# A nanobody meets a Roadblock/LAMTOR2 domain

Let's begin with the surface our binder covers. A helix near the target's N-terminus presents lysine, glutamine and glutamate side chains. Beside it runs a strand carrying leucine and phenylalanine, and the neighboring loops offer exposed backbone, a proline and another glutamate.

The target is a Roadblock/LAMTOR2 domain-containing protein from Acidobacteriota: MFKETLQAILERTDGSTGAMIMGTDGIAVEKLFTPEANDANLDVAAAEFTSLLRSARRTGEDIGLGGLKEMVVSTEGATVIMRLLSHEYFMVLAMRPEGNYGRGRFELRKAELQLSKEFVL

Our starting binder is a nanobody of 119 residues: EVQLVESGGGLVQAGGSLRLFCAASGFTVSDAVMAWLRQAPGKRREWVALIWRGGSTRYAKSVKDRFTISRDNAKNTVSLQMNSLKPEDTAIYFCAKLSPNSYSQPDSWGQGTQVTVSS

Folding the sequences together gives this model.
Amino acid sequence: MFKETLQAILERTDGSTGAMIMGTDGIAVEKLFTPEANDANLDVAAAEFTSLLRSARRTGEDIGLGGLKEMVVSTEGATVIMRLLSHEYFMVLAMRPEGNYGRGRFELRKAELQLSKEFVL
Amino acid sequence: EVQLVESGGGLVQAGGSLRLFCAASGFTVSDAVMAWLRQAPGKRREWVALIWRGGSTRYAKSVKDRFTISRDNAKNTVSLQMNSLKPEDTAIYFCAKLSPNSYSQPDSWGQGTQVTVSS
Repeated sequence: MFKETLQAILERTDGSTGAMIMGTDGIAVEKLFTPEANDANLDVAAAEFTSLLRSARRTGEDIGLGGLKEMVVSTEGATVIMRLLSHEYFMVLAMRPEGNYGRGRFELRKAELQLSKEFVL
Repeated sequence: EVQLVESGGGLVQAGGSLRLFCAASGFTVSDAVMAWLRQAPGKRREWVALIWRGGSTRYAKSVKDRFTISRDNAKNTVSLQMNSLKPEDTAIYFCAKLSPNSYSQPDSWGQGTQVTVSS
């Protein structure tokens, strides 16, 4: 079920290299990488992405912007989109810097709606 | 039982073209992520091309714009059109059914077909 959702994101998003469902505790629930990904780099970076997301969420709450919905990290080597599913879970989509960012955001929103029926808190 | 049988390999001059075929049985190719892998002498097996269940394709950087993976659902086959071949494309080519748990890991693959590109 979760793998099928991640597979659809990767298939439909040109330039994507990996997708994950993460707990905000830094523990991966599910992950899927394309052959062009360096699996070791993305796994090692998962805890760092979780830390960035927690900091962004805290900052937005502290300055009155409300709850975090999504954040994007764009570097020369990659674009990473993170979207909250709930208070305790979020999705990560990694892609090449020239990847289709707009499609990636759309596919993550679509996956959020599909997965919301499966997350019982 | 899942079986994959590759064919179409051979000797070709640099700059030439070759088309590989993969006959699948025991499953429907459109229900899986299918790939071509290759292994050159003294090297690790590497990914070449894949086709998603929905029909979208991806290619390794070294073969992009030269190779085309395609699928014939009626014949339950996958093929690889290889154009502008280079000596470094010399390898045994394998058709693979990729694992739903990791697309860097095949579930099943065939015996392979040899492609030799002479300089």

Every structure and binding change here is computed, not measured in the lab.

At the start, the binder's framework W47 and CDR2 L50 rest on target P35. Also in CDR2, W52 lies against the target's helix, while R58 reaches its loops. From CDR3, N101, Y103 and S104 hydrogen bond to target K3, Q7 and D39, respectively. Each trial puts one mutation into the best binder so far, which we call the incumbent.

## CDR3 between helix and strand

Trial 1 is Y103T, and what happens to predicted binding is that it goes down. The binder's tyrosine lies against target Q7 and L32 and hydrogen bonds to that glutamine. With threonine, no reliable pose emerges. Presumably the short, branched side chain cannot span the same gap.

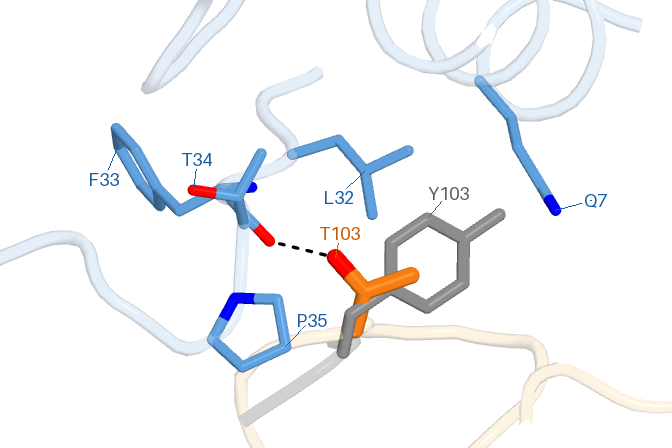
Binder mutation Y103T, with the old side chain gray, the new one orange, and target Q7, L32, F33, T34 and P35 blue. The close-ups each come from a single predicted structure, whose polar contacts are dashed; some don't hold up in repeat predictions, and the text doesn't count them.

Trial 2 is Y103F, which the predictions suggest may well bind less tightly than the incumbent. We keep the ring and remove only the hydroxyl, yet again the binder cannot be placed with confidence. That points to a role for the hydroxyl, perhaps in bonding to target Q7. Tyrosine stays.

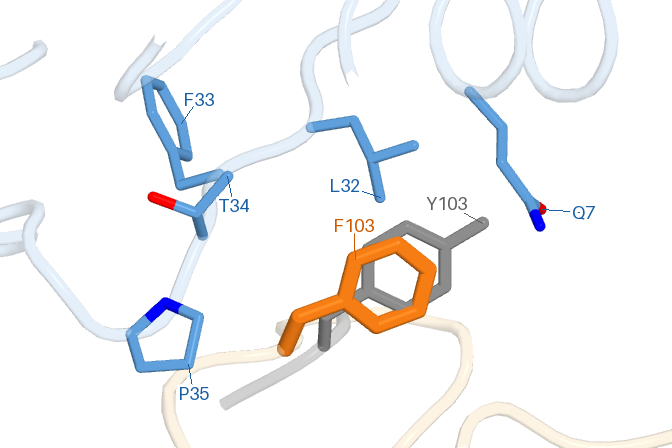
Binder mutation Y103F beside target Q7 and L32 through P35.

In trial 3, S102D seems to favor formation of the modelled complex relative to the incumbent. Serine only grazes target L32, and aspartate only grazes L32 and F33. Nearby, though, binder S104 trades its hydrogen bond to target D39 for a backbone-to-backbone bond with target F33. Aspartate may therefore act indirectly, settling CDR3 against the strand. We carry S102D forward.

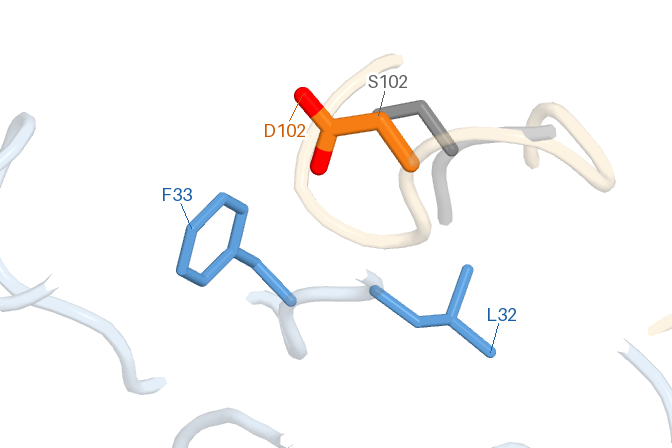
Binder mutation S102D with target L32 and F33.

## CDR2 and the loop after the helix

Trial 4 sets R58E against the incumbent, and the two are predicted to bind about the same. Arginine hydrogen bonds to the backbone of target L10, T13 and S16 and to the S16 side chain, and forms a salt bridge with target E36. Glutamate instead bonds to the backbone of target G15 and sits near the like charge of target D14.

How is a charge reversal tolerated? Contacts shift elsewhere, with binder R53 reaching target Q7 and binder L98 meeting target P35. These gains might compensate, although other helix contacts are lost. We keep arginine.

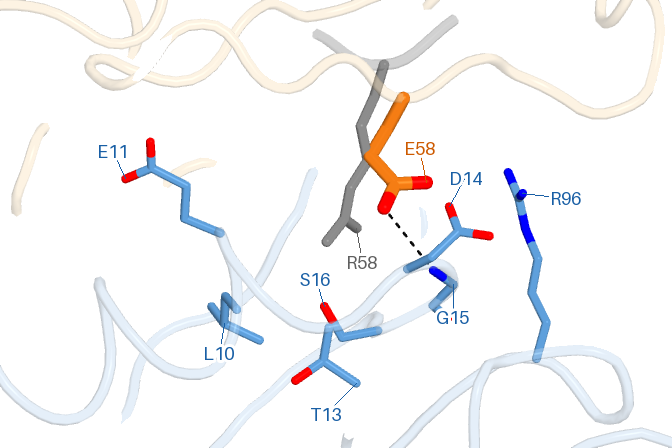
Binder mutation R58E among target L10, E11, T13 through S16, and R96.

## Along the strand and the helix face

Trial 5 brings S104T, and computed binding stays roughly put. Serine pairs its backbone with that of target F33, whereas threonine, with its extra methyl group, leans against that residue. One contact apparently substitutes for the other, and the incumbent stands.

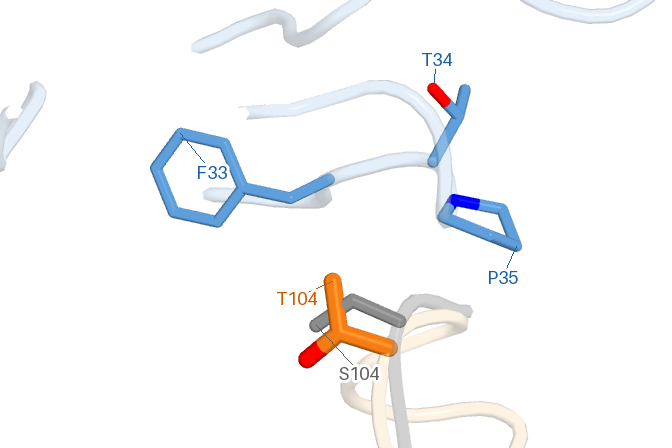
Binder mutation S104T next to target F33, T34 and P35.

In trial 6, the N101D variant may well bind as tightly as the incumbent, going by the prediction. A hydrogen bond to target K3 becomes a salt bridge. Exposed charge pairs often gain little, because water already solvates both partners well, and that may apply here. Asparagine remains.

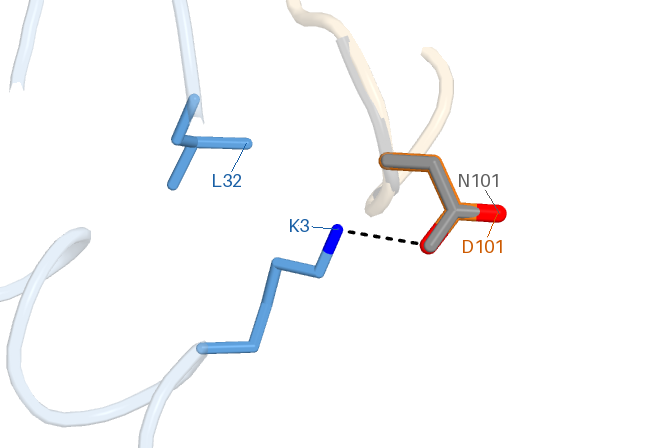
Binder mutation N101D with target K3 and L32.

Trial 7, S56G, seems to leave predicted complex formation about unchanged. Serine rests against target E11, while glycine hydrogen bonds to it through the backbone. At target Q7, binder Y103 gains a hydrogen bond and binder W52 loses its packing. It looks like an even exchange, so serine stays.

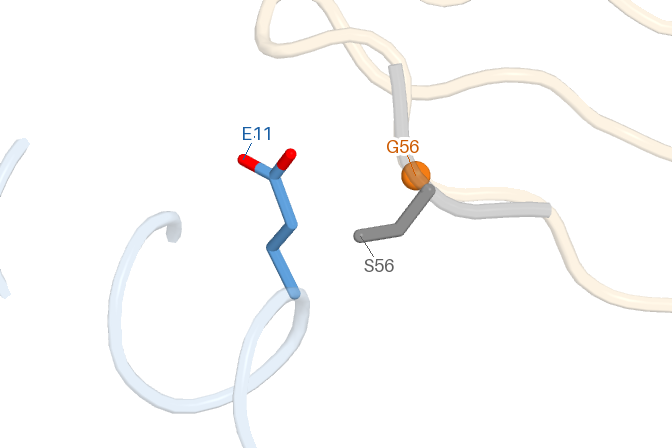
Binder mutation S56G beside target E11.

So, trial 8, P100Y versus the incumbent: we expect much the same binding. Proline only brushes target K3 and L32, and tyrosine lies properly against that lysine. The added contact may be too peripheral to matter, or offset by losing proline's rigidity. We keep proline.

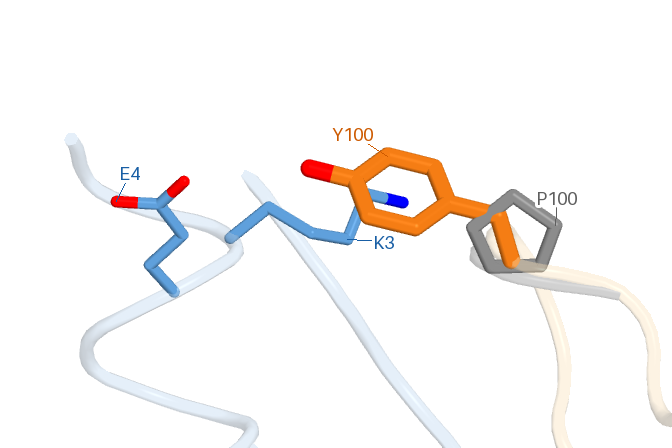
Binder mutation P100Y near target K3 and E4.

## The target's loops

With R58W in trial 9, predicted binding goes down sharply. Arginine's hydrogen bonds and its salt bridge to target E36 give way to a complex with no trustworthy pose. A rigid, bulky indole probably fits poorly in this polar site, where flexible glutamate is tolerated.

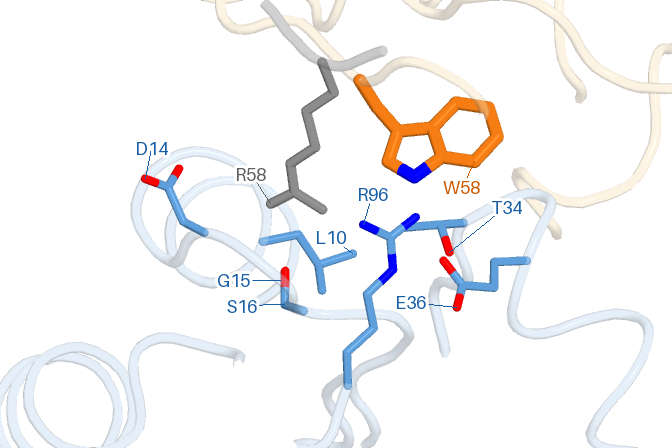
Binder mutation R58W among target L10, D14, G15, S16, T34, E36 and R96.

## The middle of CDR3

Trial 10 is N101W, and by the computation this variant may well bind less tightly than the incumbent. The hydrogen bond to target K3 disappears, and tryptophan merely skims target K3, K31 and L32. Since aspartate is tolerated here, the position seems to prefer a small polar partner for target K3.

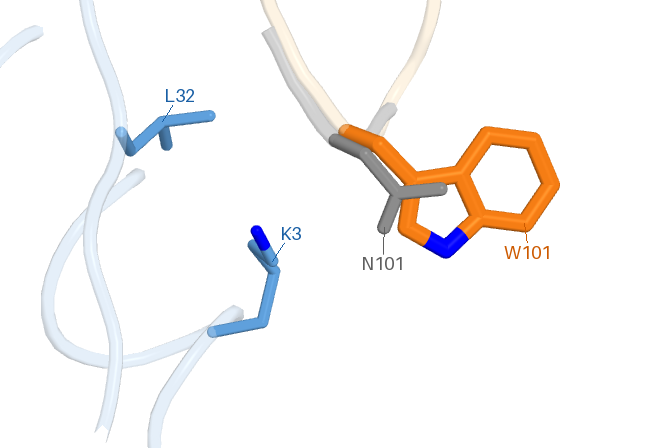
Binder mutation N101W with target K3 and L32.

In trial 11, Y103W seems to strongly disfavor the modelled complex. The incumbent's tyrosine nestles against target Q7 and L32, with its backbone bonded to target F33. Tryptophan yields no dependable placement. Together with threonine and phenylalanine, this suggests that both tyrosine's shape and its polar tip matter, although its hydrogen bond to target Q7 comes and goes between variants.

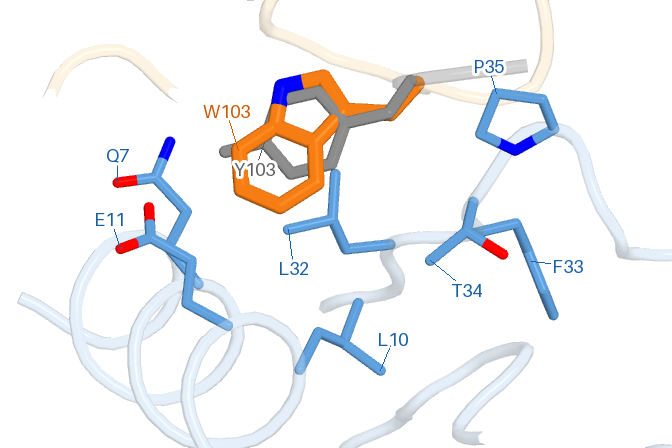
Binder mutation Y103W beside target Q7, L10, E11 and L32 through P35.

Trial 12 compares D102F with the incumbent, and the variant is predicted to bind far more weakly. Aspartate makes only glancing contact with target L32 and F33, yet replacing it leaves the pose unresolved. A large hydrophobic ring may disturb the shape of CDR3, but the contacts cannot tell us.

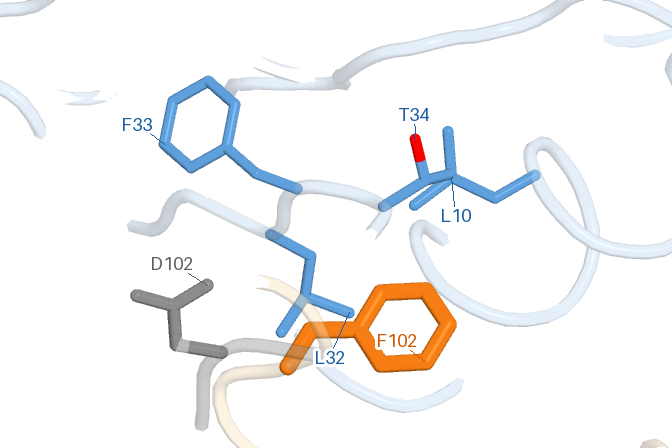
Binder mutation D102F with target L10, L32, F33 and T34.

## CDR2 and CDR3 across helix and strand

What happens with S56Y, in trial 13? Predicted binding stays about level. Tyrosine extends serine's packing on target E11 to target R12. Binder R53 also engages target Q7, and the backbone of binder G55 bonds to target E11. More contacts do not automatically make a better design, and the incumbent holds.

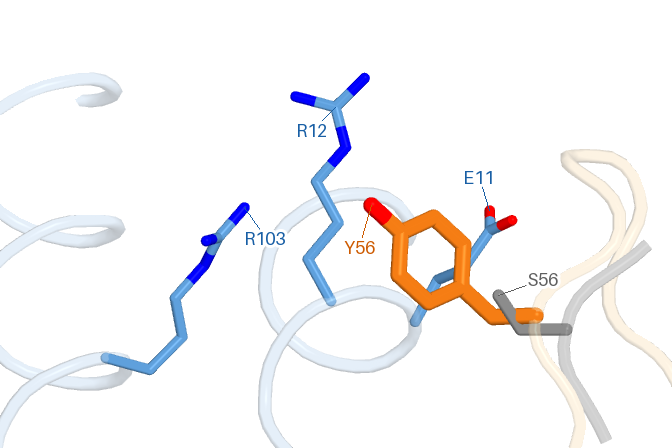
Binder mutation S56Y near target E11, R12 and R103.

Trial 14 is D102L, which on this prediction may well bind far less tightly than the incumbent. In place of aspartate's light touch on target L32 and F33, we get no credible arrangement. Leucine is much closer to aspartate in shape than phenylalanine is, so polarity looks more important than size alone.

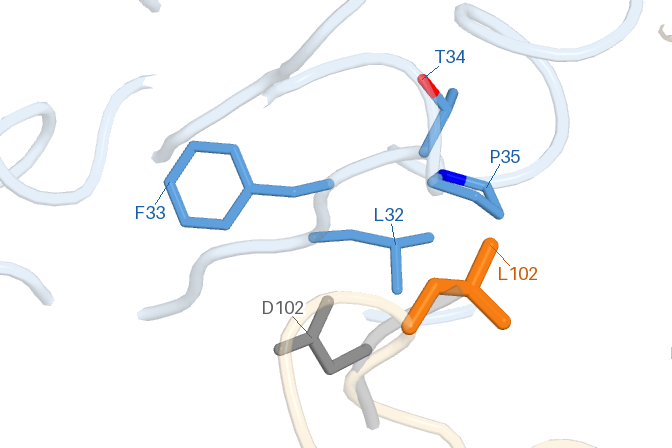
Binder mutation D102L alongside target L32 through P35.

## Around target P35 and E36

In trial 15, L50T seems to leave computed complex formation essentially unaffected. Leucine sits against target P35, which the smaller threonine scarcely reaches. Meanwhile, binder R53 and Y103 gain hydrogen bonds to target Q7 as binder W52 loses contact with it. Either the leucine contributes little or these shifts compensate. We retain leucine.

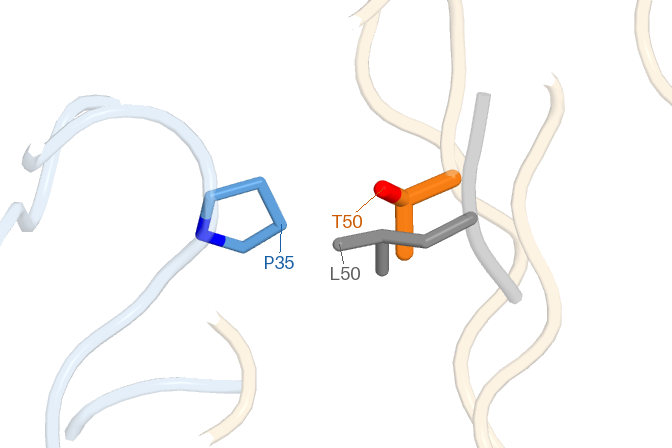
Binder mutation L50T beside target P35.

So, trial 16, R58K versus the incumbent: the variant is expected to bind more weakly. Lysine keeps the salt bridge to target E36, but of arginine's hydrogen bonds only that to the target S16 backbone survives. It also approaches the like charge of target R96, and binder W52 and N101 lose contacts. Given that glutamate holds level, the geometry of the hydrogen bonds and the response of neighboring residues probably matter more than positive charge itself.

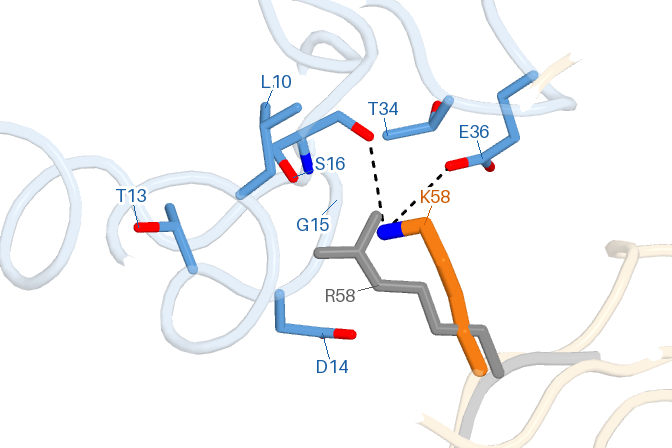
Binder mutation R58K among target L10, T13 through S16, T34 and E36.

With L98Y in trial 17, modelled binding goes down. Tyrosine presses against target P35, which leucine hardly meets, and the backbone of binder P100 gains a bond to target Q7. But binder Y103 loses its backbone bond to target F33, and binder W52 and N101 lose their contacts with target Q7 and K3, respectively. The larger ring may gain its contact by displacing its neighbors.

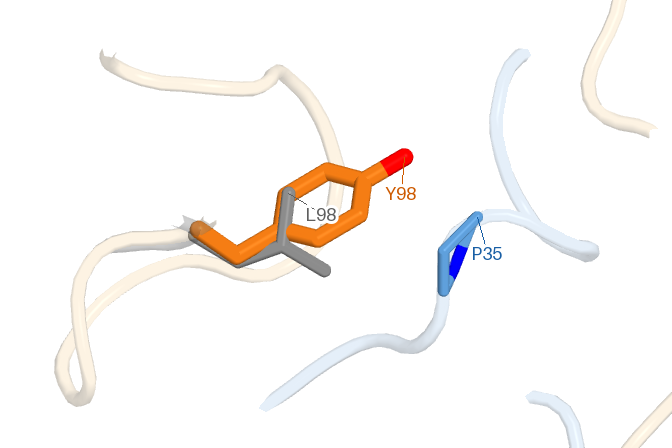
Binder mutation L98Y beside target P35.

## CDR2 on the helix

Trial 18 is W52F, and the prediction is that it may well bind more tightly than the incumbent. Tryptophan touches target Q7, L10, E11 and T34, while phenylalanine packs only against E11. The backbones of binder G55 and P100 gain hydrogen bonds to target E11 and Q7, respectively. In exchange, binder Y103 stops packing against target Q7, and binder S104 loses its bond to target F33. Perhaps the smaller ring lets both loops sit better on the helix. We carry W52F forward.

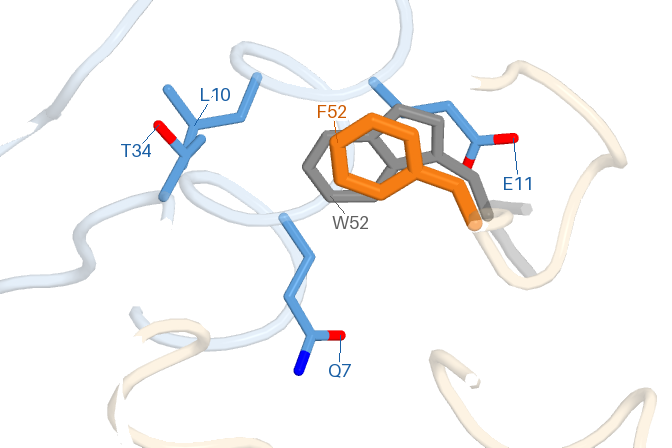
Binder mutation W52F with target Q7, L10, E11 and T34.

## The whole interface

The best design overall is S102D + W52F: EVQLVESGGGLVQAGGSLRLFCAASGFTVSDAVMAWLRQAPGKRREWVALIFRGGSTRYAKSVKDRFTISRDNAKNTVSLQMNSLKPEDTAIYFCAKLSPNDYSQPDSWGQGTQVTVSS

Its predicted binding is far better than that of the start, although the modelled interface carries only moderate confidence.

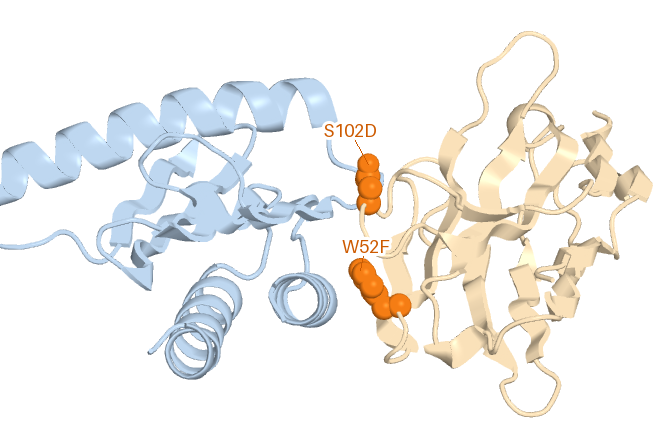
The final complex, with the target pale blue, the binder pale orange, and the side chains from S102D + W52F as orange spheres.

So what does this target want from a binder? Along its helix, the predictions favor phenylalanine over tryptophan at binder position 52, surrounded by polar contacts. The backbones of binder G54 and G55 bond to target E11, binder R53 engages target E4 and Q7, and the backbone of binder P100 also reaches that glutamine.

At the target's loops, binder W47 and L50 cover target P35, and binder R58 supplies a spread of hydrogen bonds. Glutamate does about as well at position 58, whereas lysine and especially tryptophan are disfavored.

Along the strand, the predictions favor tyrosine at binder position 103, lying against target L32 and T34 with its backbone paired to target F33. Before it, they favor aspartate at 102 and a small polar residue at 101. Binder positions 50, 56, 100 and 104 tolerate the mutations tried, without gain. What the predictions tell us to avoid is replacing tyrosine at 103, putting hydrophobic side chains at 102, and adding large rings at 98 or 101.